# Mutations in a minibinder against a bacterial phosphotyrosine phosphatase domain protein

The target is a bacterial phosphotyrosine protein phosphatase I domain-containing protein.

Target sequence: MISKNPRMINVMKSILVLGCDEACHSQMISALLKHITFDRINVQTAVLKEAHTNPFAKKVLQELGININKENPRPVNEFIHSKFDIIITTNEKAKEKVENLLMGATKIHKSFINPLELYDDELDLDASFRELRDSMQEWLNEFVVRHRLSA

Starting binder: LEALRRAIARVEEAIRELEASGDKSPAAVARLASLKESLHDLRGMYQPHLESEQREARRTGRSPRNN

This is the structural model for those sequences.
């Protein structure tokens, strides 16, 4: 007996996410991606320098019933000898950091804002992080279709 | 850390300007409360980063010599 659809057998794809530490890009994306895929893929959360506690990111994910504190972010240097199928980078520093590392993985770059850097007199940080979350959701819904990660 | 410093400074300035304006409309009162809540959250994010940088500076501040 042989499977007619080998891609259904390869559901244990592994993904590393790296982005802006202060805006919790990797934690937000990882939590959203796990939610969208019902925890059917291995998503690891990397940081460039150190993990951050971010009340704005926490609140906007809680609006969706998602607990960002379940993420276990670690410095990207702890992953340099690990193998991943996909690396998602979300700012230029992250892209540059892994440019010559983690060879063999498909490297996918999608720029997301750091709401803390875009503040002006009209600032509503909760709204800005909600916009960030919504843009991540939109992109991730397309991403999971493109890479056949949907259940 | 620099984005946090800049965000804090911008929120502090926005609070000062709004208080100086004397605007007591319901919209201004709500915005001031929101800015103060944001400032509280930003400062909570900033303090652990400052402590981490201070620890790192003490560890590395002895190592470089230009000679």
């Amino acid at each position: 007996m042989i499977s007619k659809n080998p891609r259904m057998i390869n559901v244990m794809k592994s993904i590393l996410v790296l982005g802006c530490d202060e805006a919790c890009h990797s934690q937000m994306i990882s939590a959203l991606l796990k939610h969208i895929t019902f925890d059917r893929i291995n998503v690891q959360t990397a940081v460039l320098k150190e993990a951050h506690t971010n009340p704005f990111a926490k609140k906007v994910l809680q609006e969706l019933g998602i607990n960002i504190n379940k993420e276990n972010p670690r410095p990207v240097n702890e992953f340099i000898h690990s193998k991943f199928d996909i690396i998602i980078t979300t700012n230029e520093k992250a892209k540059e950091k892994v440019e010559n590392l983690l060879m063999g993985a498909t490297k996918i770059h999608k720029s997301f804002i750091n709401p803390l850097e875009l503040y002006d007199d009209e600032l509503d940080l909760d709204a800005s992080f909600r916009e960030l979350r919504d843009s991540m959701q939109e992109w991730l819904n397309e991403f999971v279709v493109r890479h056949r990660l949907s259940a | 850390l620099e984005a946090l410093r800049r965000a804090i400074a911008r929120v502090e300035e926005a609070i000062r300007e709004l208080e100086a304006s004397g605007d007591k409309s319901p919209a201004a009162v709500a915005r001031l409360a929101s800015l103060k809540e944001s400032l509280h959250d930003l400062r909570g994010m900033y303090q652990p980063h400052l402590e981490s940088e201070q620890r790192e500076a003490r560890r590395t501040g002895r190592s470089p010599r230009n000679n």

All structures and mutational effects described here are computed predictions, not measurements.

## Helix 1 and the middle of helix 2

A7K+A14K leaves the modelled interaction essentially unchanged, so the starting binder remains the template, the design on which each mutant is built. On helix 1, K7 rests against target L116 as the alanine did. K14 reaches target L123, where A14 only grazed target Y119, but binder R10 loses its contact with Y119. The gain and loss may cancel.

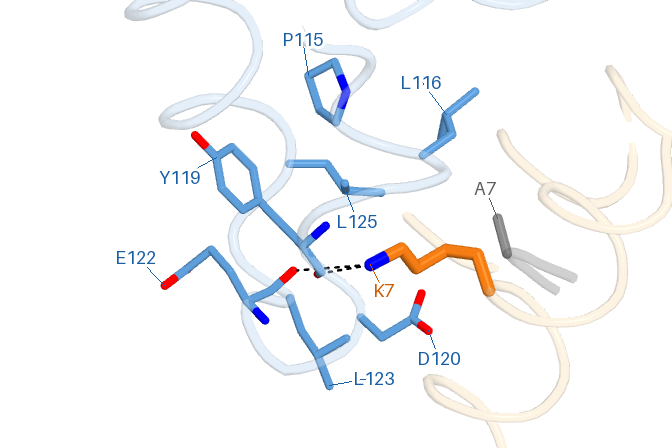
A7K, with the old side chain gray, the new one orange, and target residues including L116, Y119 and L123 blue. Only one of the repeated predictions is pictured each time, with dashes for its possible hydrogen bonds; some don't hold up in repeat predictions, and the text doesn't count them.

R10F+E37D comes out behind in the prediction. In the template, R10 lies against target Y119, while E37 on helix 2 has no stable partner. The mutant cannot be placed reliably, but phenylalanine removes a positive charge that may suit the acidic target loop D120–E122.

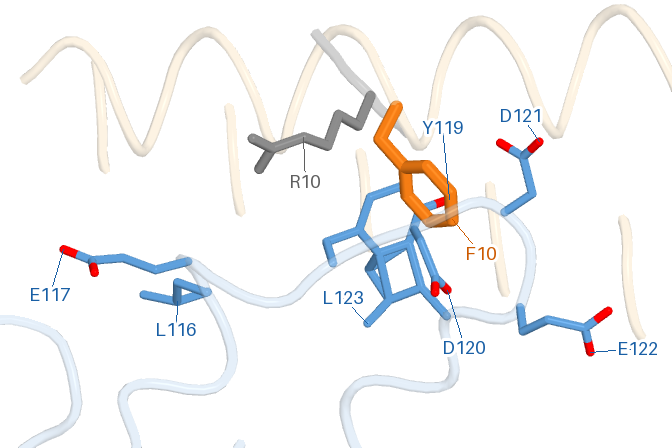
R10F overlaid on the template's pose, near target Y119, D120 and D121.

With R10E+D41W, the modelled interaction gets weaker. Binder D41 had touched target P55 and F56 and formed a salt bridge with target K59, which tryptophan cannot do. Glutamate at position 10 might also be repelled by the acidic loop, though the mutant's binding mode is uncertain.

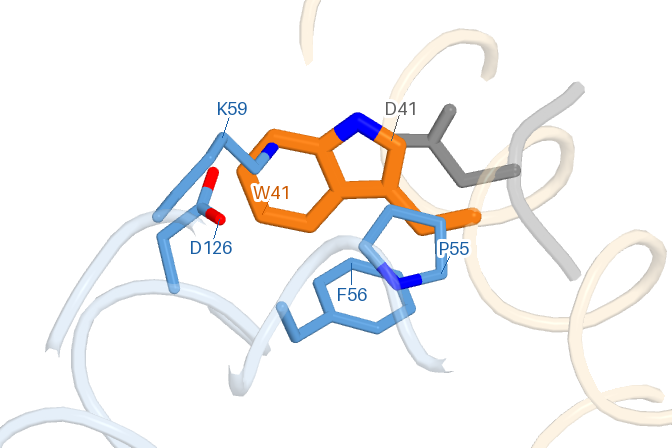
D41W overlaid on the template's pose, near target P55, F56 and K59.

R10M+R31N also falls behind in the prediction, with no dependable placement. It removes two binder arginines: R10, against target Y119, and R31 on helix 2, hydrogen-bonded to the backbone of target D121. Shorter, neutral side chains may hold this loop less well.

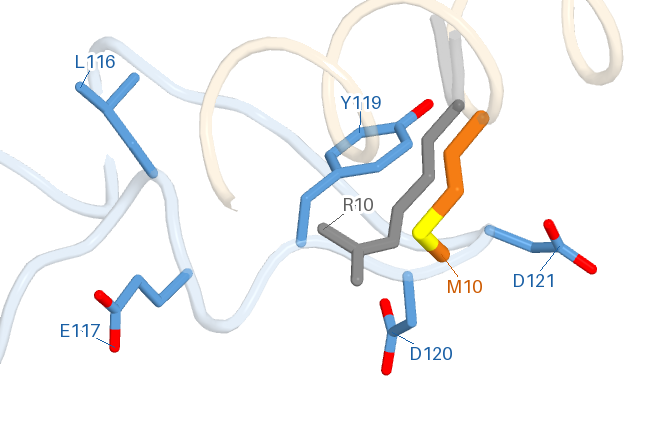
R10M overlaid on the template's pose, beside target Y119 and D121.

A3I+D41Q makes the modelled interaction much stronger and becomes the template. Near the start of helix 1, A3 touched target L116 and E117; I3 contacts only L116 but offers it more nonpolar surface. Q41 stays against target P55 and F56 without the salt bridge to K59, and binder R10 shifts from target Y119 to L118. The salt bridge appears dispensable, although either mutation could account for the gain.

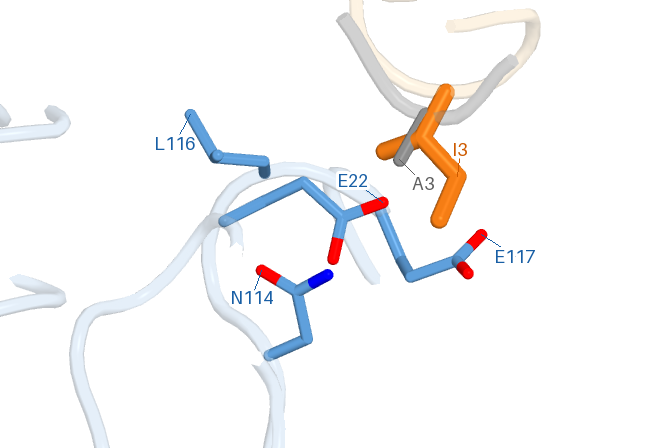
A3I with target E22, L116 and E117.

## Helix 2 along target E50–F56

Q41F+H49Y+E51D comes out far behind the new template in the prediction. F41 keeps the contacts with target P55 and F56, and binder position 51 has no steady partner before or after. Y49 still lies against target E50 and H52 but lacks the histidine's hydrogen bonds to them. These contacts do not single out a cause for so large a drop.

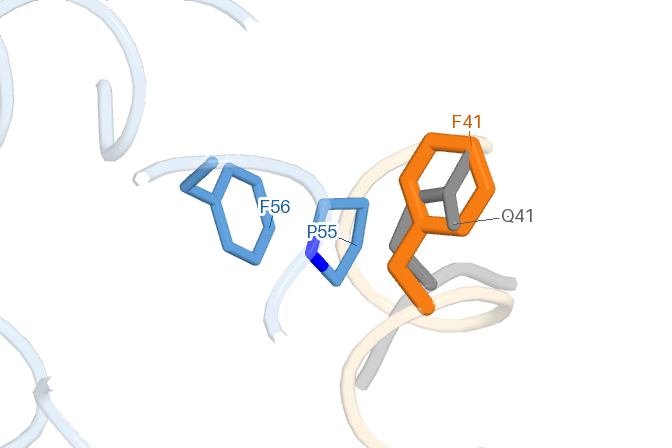
Q41F beside target P55 and F56.

The modelled interaction gets stronger with K24R+S34K+H49Y, and all three are carried forward. Where S34 had no stable contact, K34 forms a salt bridge with target D126, despite the like charge of target K59 nearby. Y49 trades hydrogen bonds to target E50 and H52 for packing against E22 and H52. Binder P48 now meets target H52, and binder S52 hydrogen-bonds to target E50, while loop position 24 stays unengaged. The salt bridge is a plausible contributor, and H49Y is evidently tolerated in this combination.

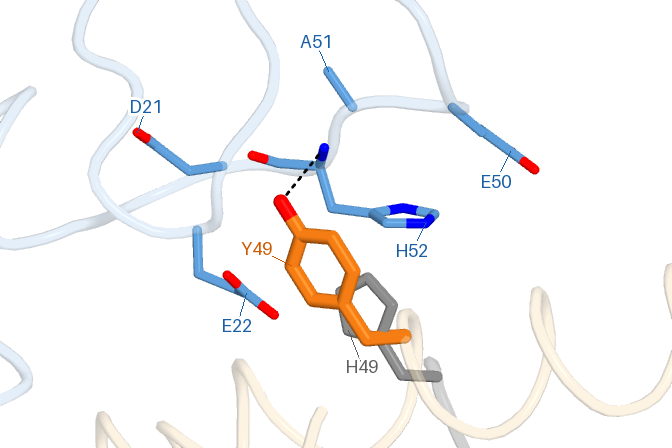
H49Y with target E22, E50 and H52.

S38T+Y49R comes out about level in the prediction and is not kept. Binder position 38 switches from target F56 to L125. R49 replaces the tyrosine's packing on target E22 with salt bridges to E22 and E50, and hydrogen-bonds to target H52. Lost packing may offset these polar gains, since binder L42 leaves target F56 and binder P48 leaves target H52.

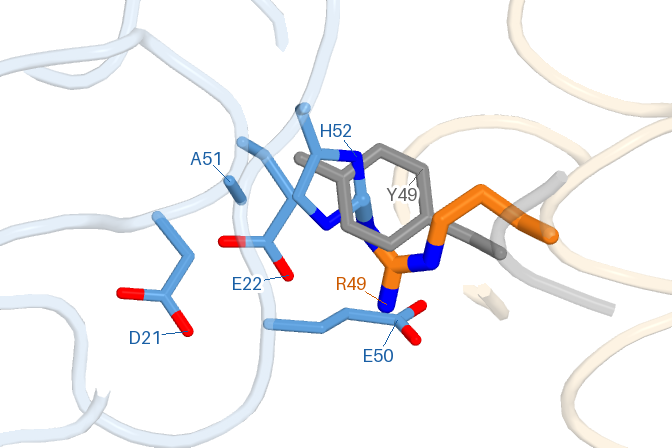
Y49R with target D21, E22, E50 and H52.

## Packing positions on both helices

A7M+S52H weakens the modelled interaction. Binder position 7 moves from target L118 to L116 and L125, and binder R10 returns from target L118 to Y119, losing the salt bridge it makes to target D121 in the template. The new histidine also gives up the serine's hydrogen bonds to target E50 and H52. Both positions may favor small side chains.

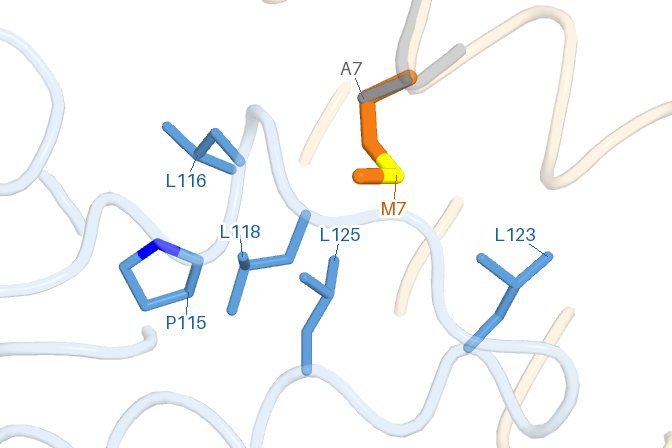
A7M among target L116, L118 and L125.

L4W+S52Y falls far behind in the prediction. W4 touches target E22 and L116, just as leucine did. Y52 leans on target E50 but forms neither of the serine's hydrogen bonds, and binder L42 and Y49 lose target F56 and E22, respectively. The added bulk may disturb the seating of helix 2.

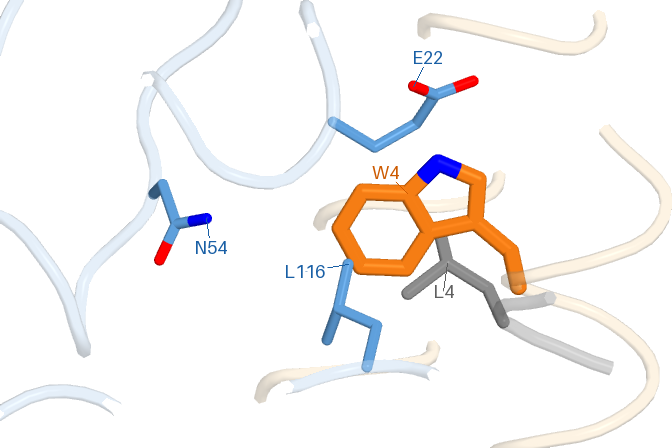
L4W with target E22, N54 and L116.

The modelled interaction gets much weaker with V11W+L42A, and no reliable arrangement emerges. In the template, V11 only brushes target L118, while L42 sits against target F56 and L125. Alanine probably sacrifices that hydrophobic contact, and tryptophan may be too large for position 11.

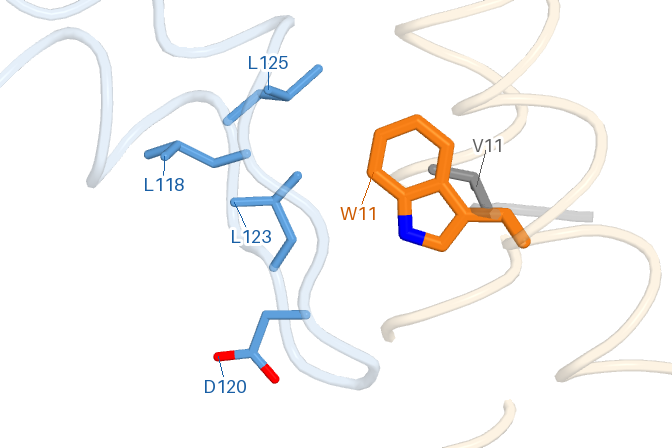
V11W near target L118, L123 and L125.

Q41F+M45K+Y49L likewise comes out far behind in the prediction, leaving the new contacts uncertain. Binder Q41 and M45 had covered target P55 and F56, with M45 also reaching target N54, and binder Y49 had met target E22 and H52. A lysine charge on the largely nonpolar P55–F56 patch could be costly, though its effect is not isolated.

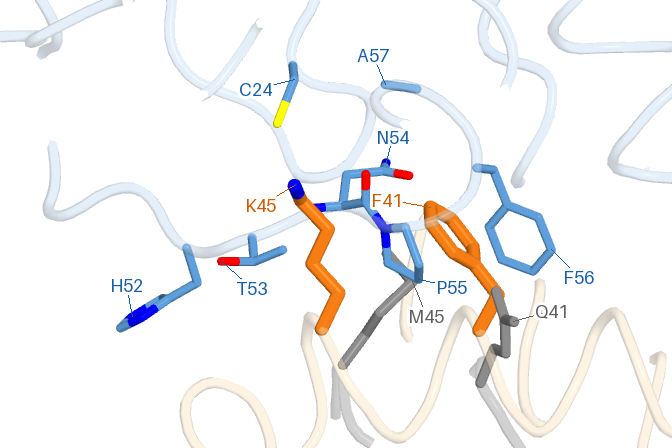
M45K and Q41F overlaid on the template's pose, near target N54, P55 and F56.

I3K+R55Y sharply weakens the modelled interaction. In this template, I3 contacts target E22, L116 and E117; K3 forms salt bridges with both glutamates but leaves the leucine. On helix 2, Y55 loses the arginine's salt bridge to target E50 and finds no replacement. The new charge pairs apparently cannot make up for these losses.

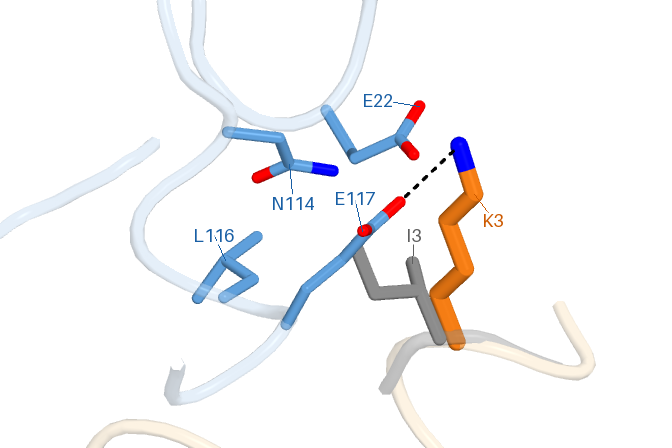
I3K with target E22, L116 and E117.

I3W+S52Q also trails far behind in the prediction. W3 keeps target E22 and L116 but loses E117, and its binder neighbor L4 comes off L116, which suggests crowding. Q52 retains the hydrogen bond to target H52 but merely touches target E50, and binder Y49 loses target E22.

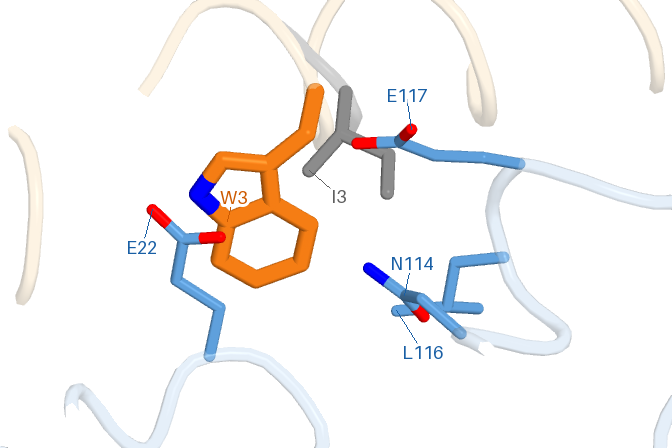
I3W with target E22, N114, L116 and E117.

## The target loops around D121 and H52

R10G+R31K+L42I makes the modelled interaction much weaker. Binder R10 had hydrogen-bonded to the backbone of target L118 and D120, lain against L118 and L123, and paired with D121; glycine hardly reaches this loop and may also destabilize helix 1. K31 keeps its charge but loses the backbone hydrogen bonds to target D121 and E122. Because I42 preserves contact with target F56 and L125, the missing arginines are the likelier cause.

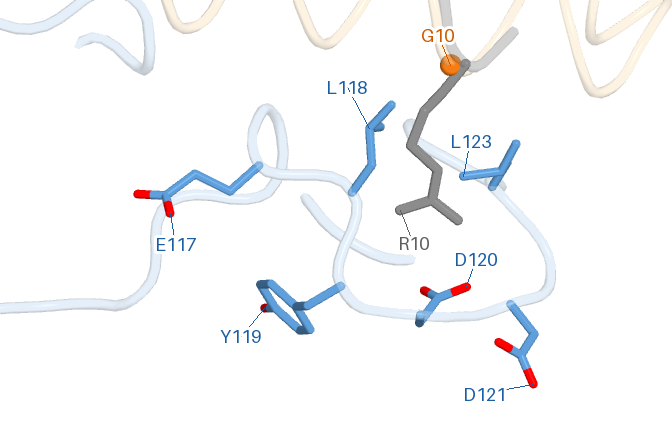
R10G beside target L118, D120, D121 and L123.

V11I+P48A comes out ahead in the prediction and becomes the template. One carbon larger than valine, I11 turns a marginal contact with target L118 into packing against L118 and L123. A48 keeps the proline's contact with target H52 and adds a hydrogen bond to it through the binder backbone. Removing proline may also make helix 2 more regular, so both mutations could contribute.

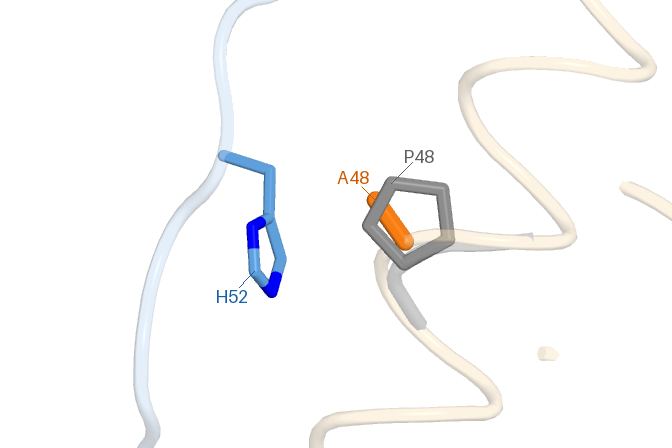
P48A beside target H52.

With R31M+Y49H+S52R, the modelled interaction gets far weaker and the binder has no well-defined position. All three original residues made hydrogen bonds: R31 to the backbone of target D121 and E122, Y49 to the backbone of target H52, and S52 to target E50 and H52. Methionine cannot replace the arginine's bonds, and the other mutations may disrupt the fit around target H52.

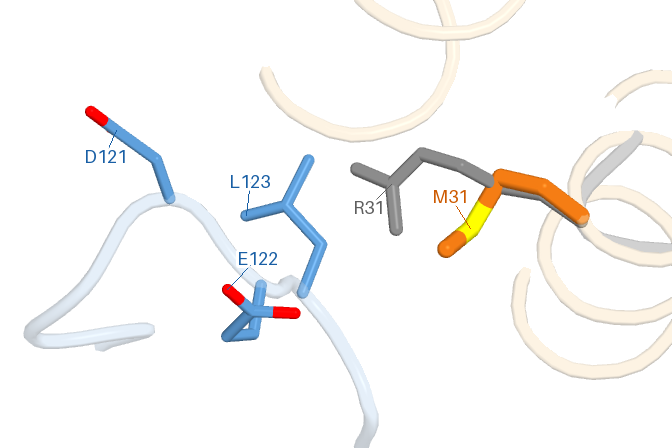
R31M overlaid on the template's pose, near target D121, E122 and L123.

## The whole interface

The best design carries A3I+V11I+K24R+S34K+D41Q+P48A+H49Y and comes out far ahead of the starting binder in the prediction, with a confidently modelled interface.

Final binder: LEILRRAIARIEEAIRELEASGDRSPAAVARLAKLKESLHQLRGMYQAYLESEQREARRTGRSPRNN

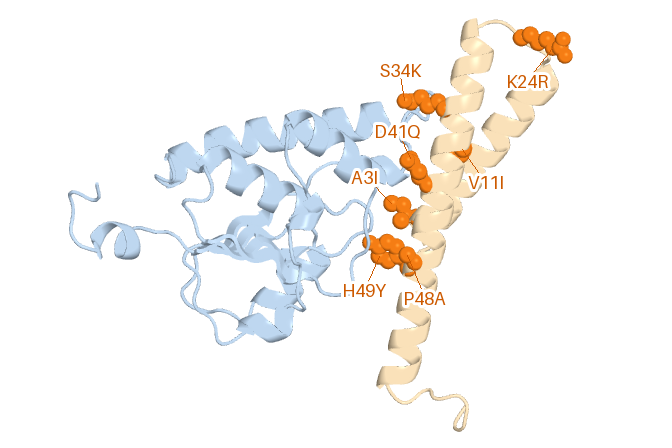
The final complex, with the target pale blue, the binder pale orange, and side chains that differ from the start as orange spheres.

The predictions favor medium-sized nonpolar side chains over two hydrophobic patches. Binder I3, L4 and I11, with the small A7, cover target L116, L118 and L123. Binder L42 and M45, beside a neutral Q41, cover target P55, F56 and L125.

Around these patches, they favor positive residues facing the target's acids. Binder R10 and R31 hydrogen-bond to the backbone of the target's L118–E122 loop, K34 pairs with target D124 and D126, and R55 pairs with target E50. At target H52, the preferred binder residues are alanine at 48, tyrosine at 49 (arginine does about as well alongside S38T) and a small, hydrogen-bonding serine at 52.

The predictions disfavor replacing binder R10 or R31, enlarging S52, placing large aromatics at 3, 4, 11 or 41, shrinking L42, and putting lysine at 3 or 45. Every mutant combines several mutations, so these preferences for individual positions remain inferences.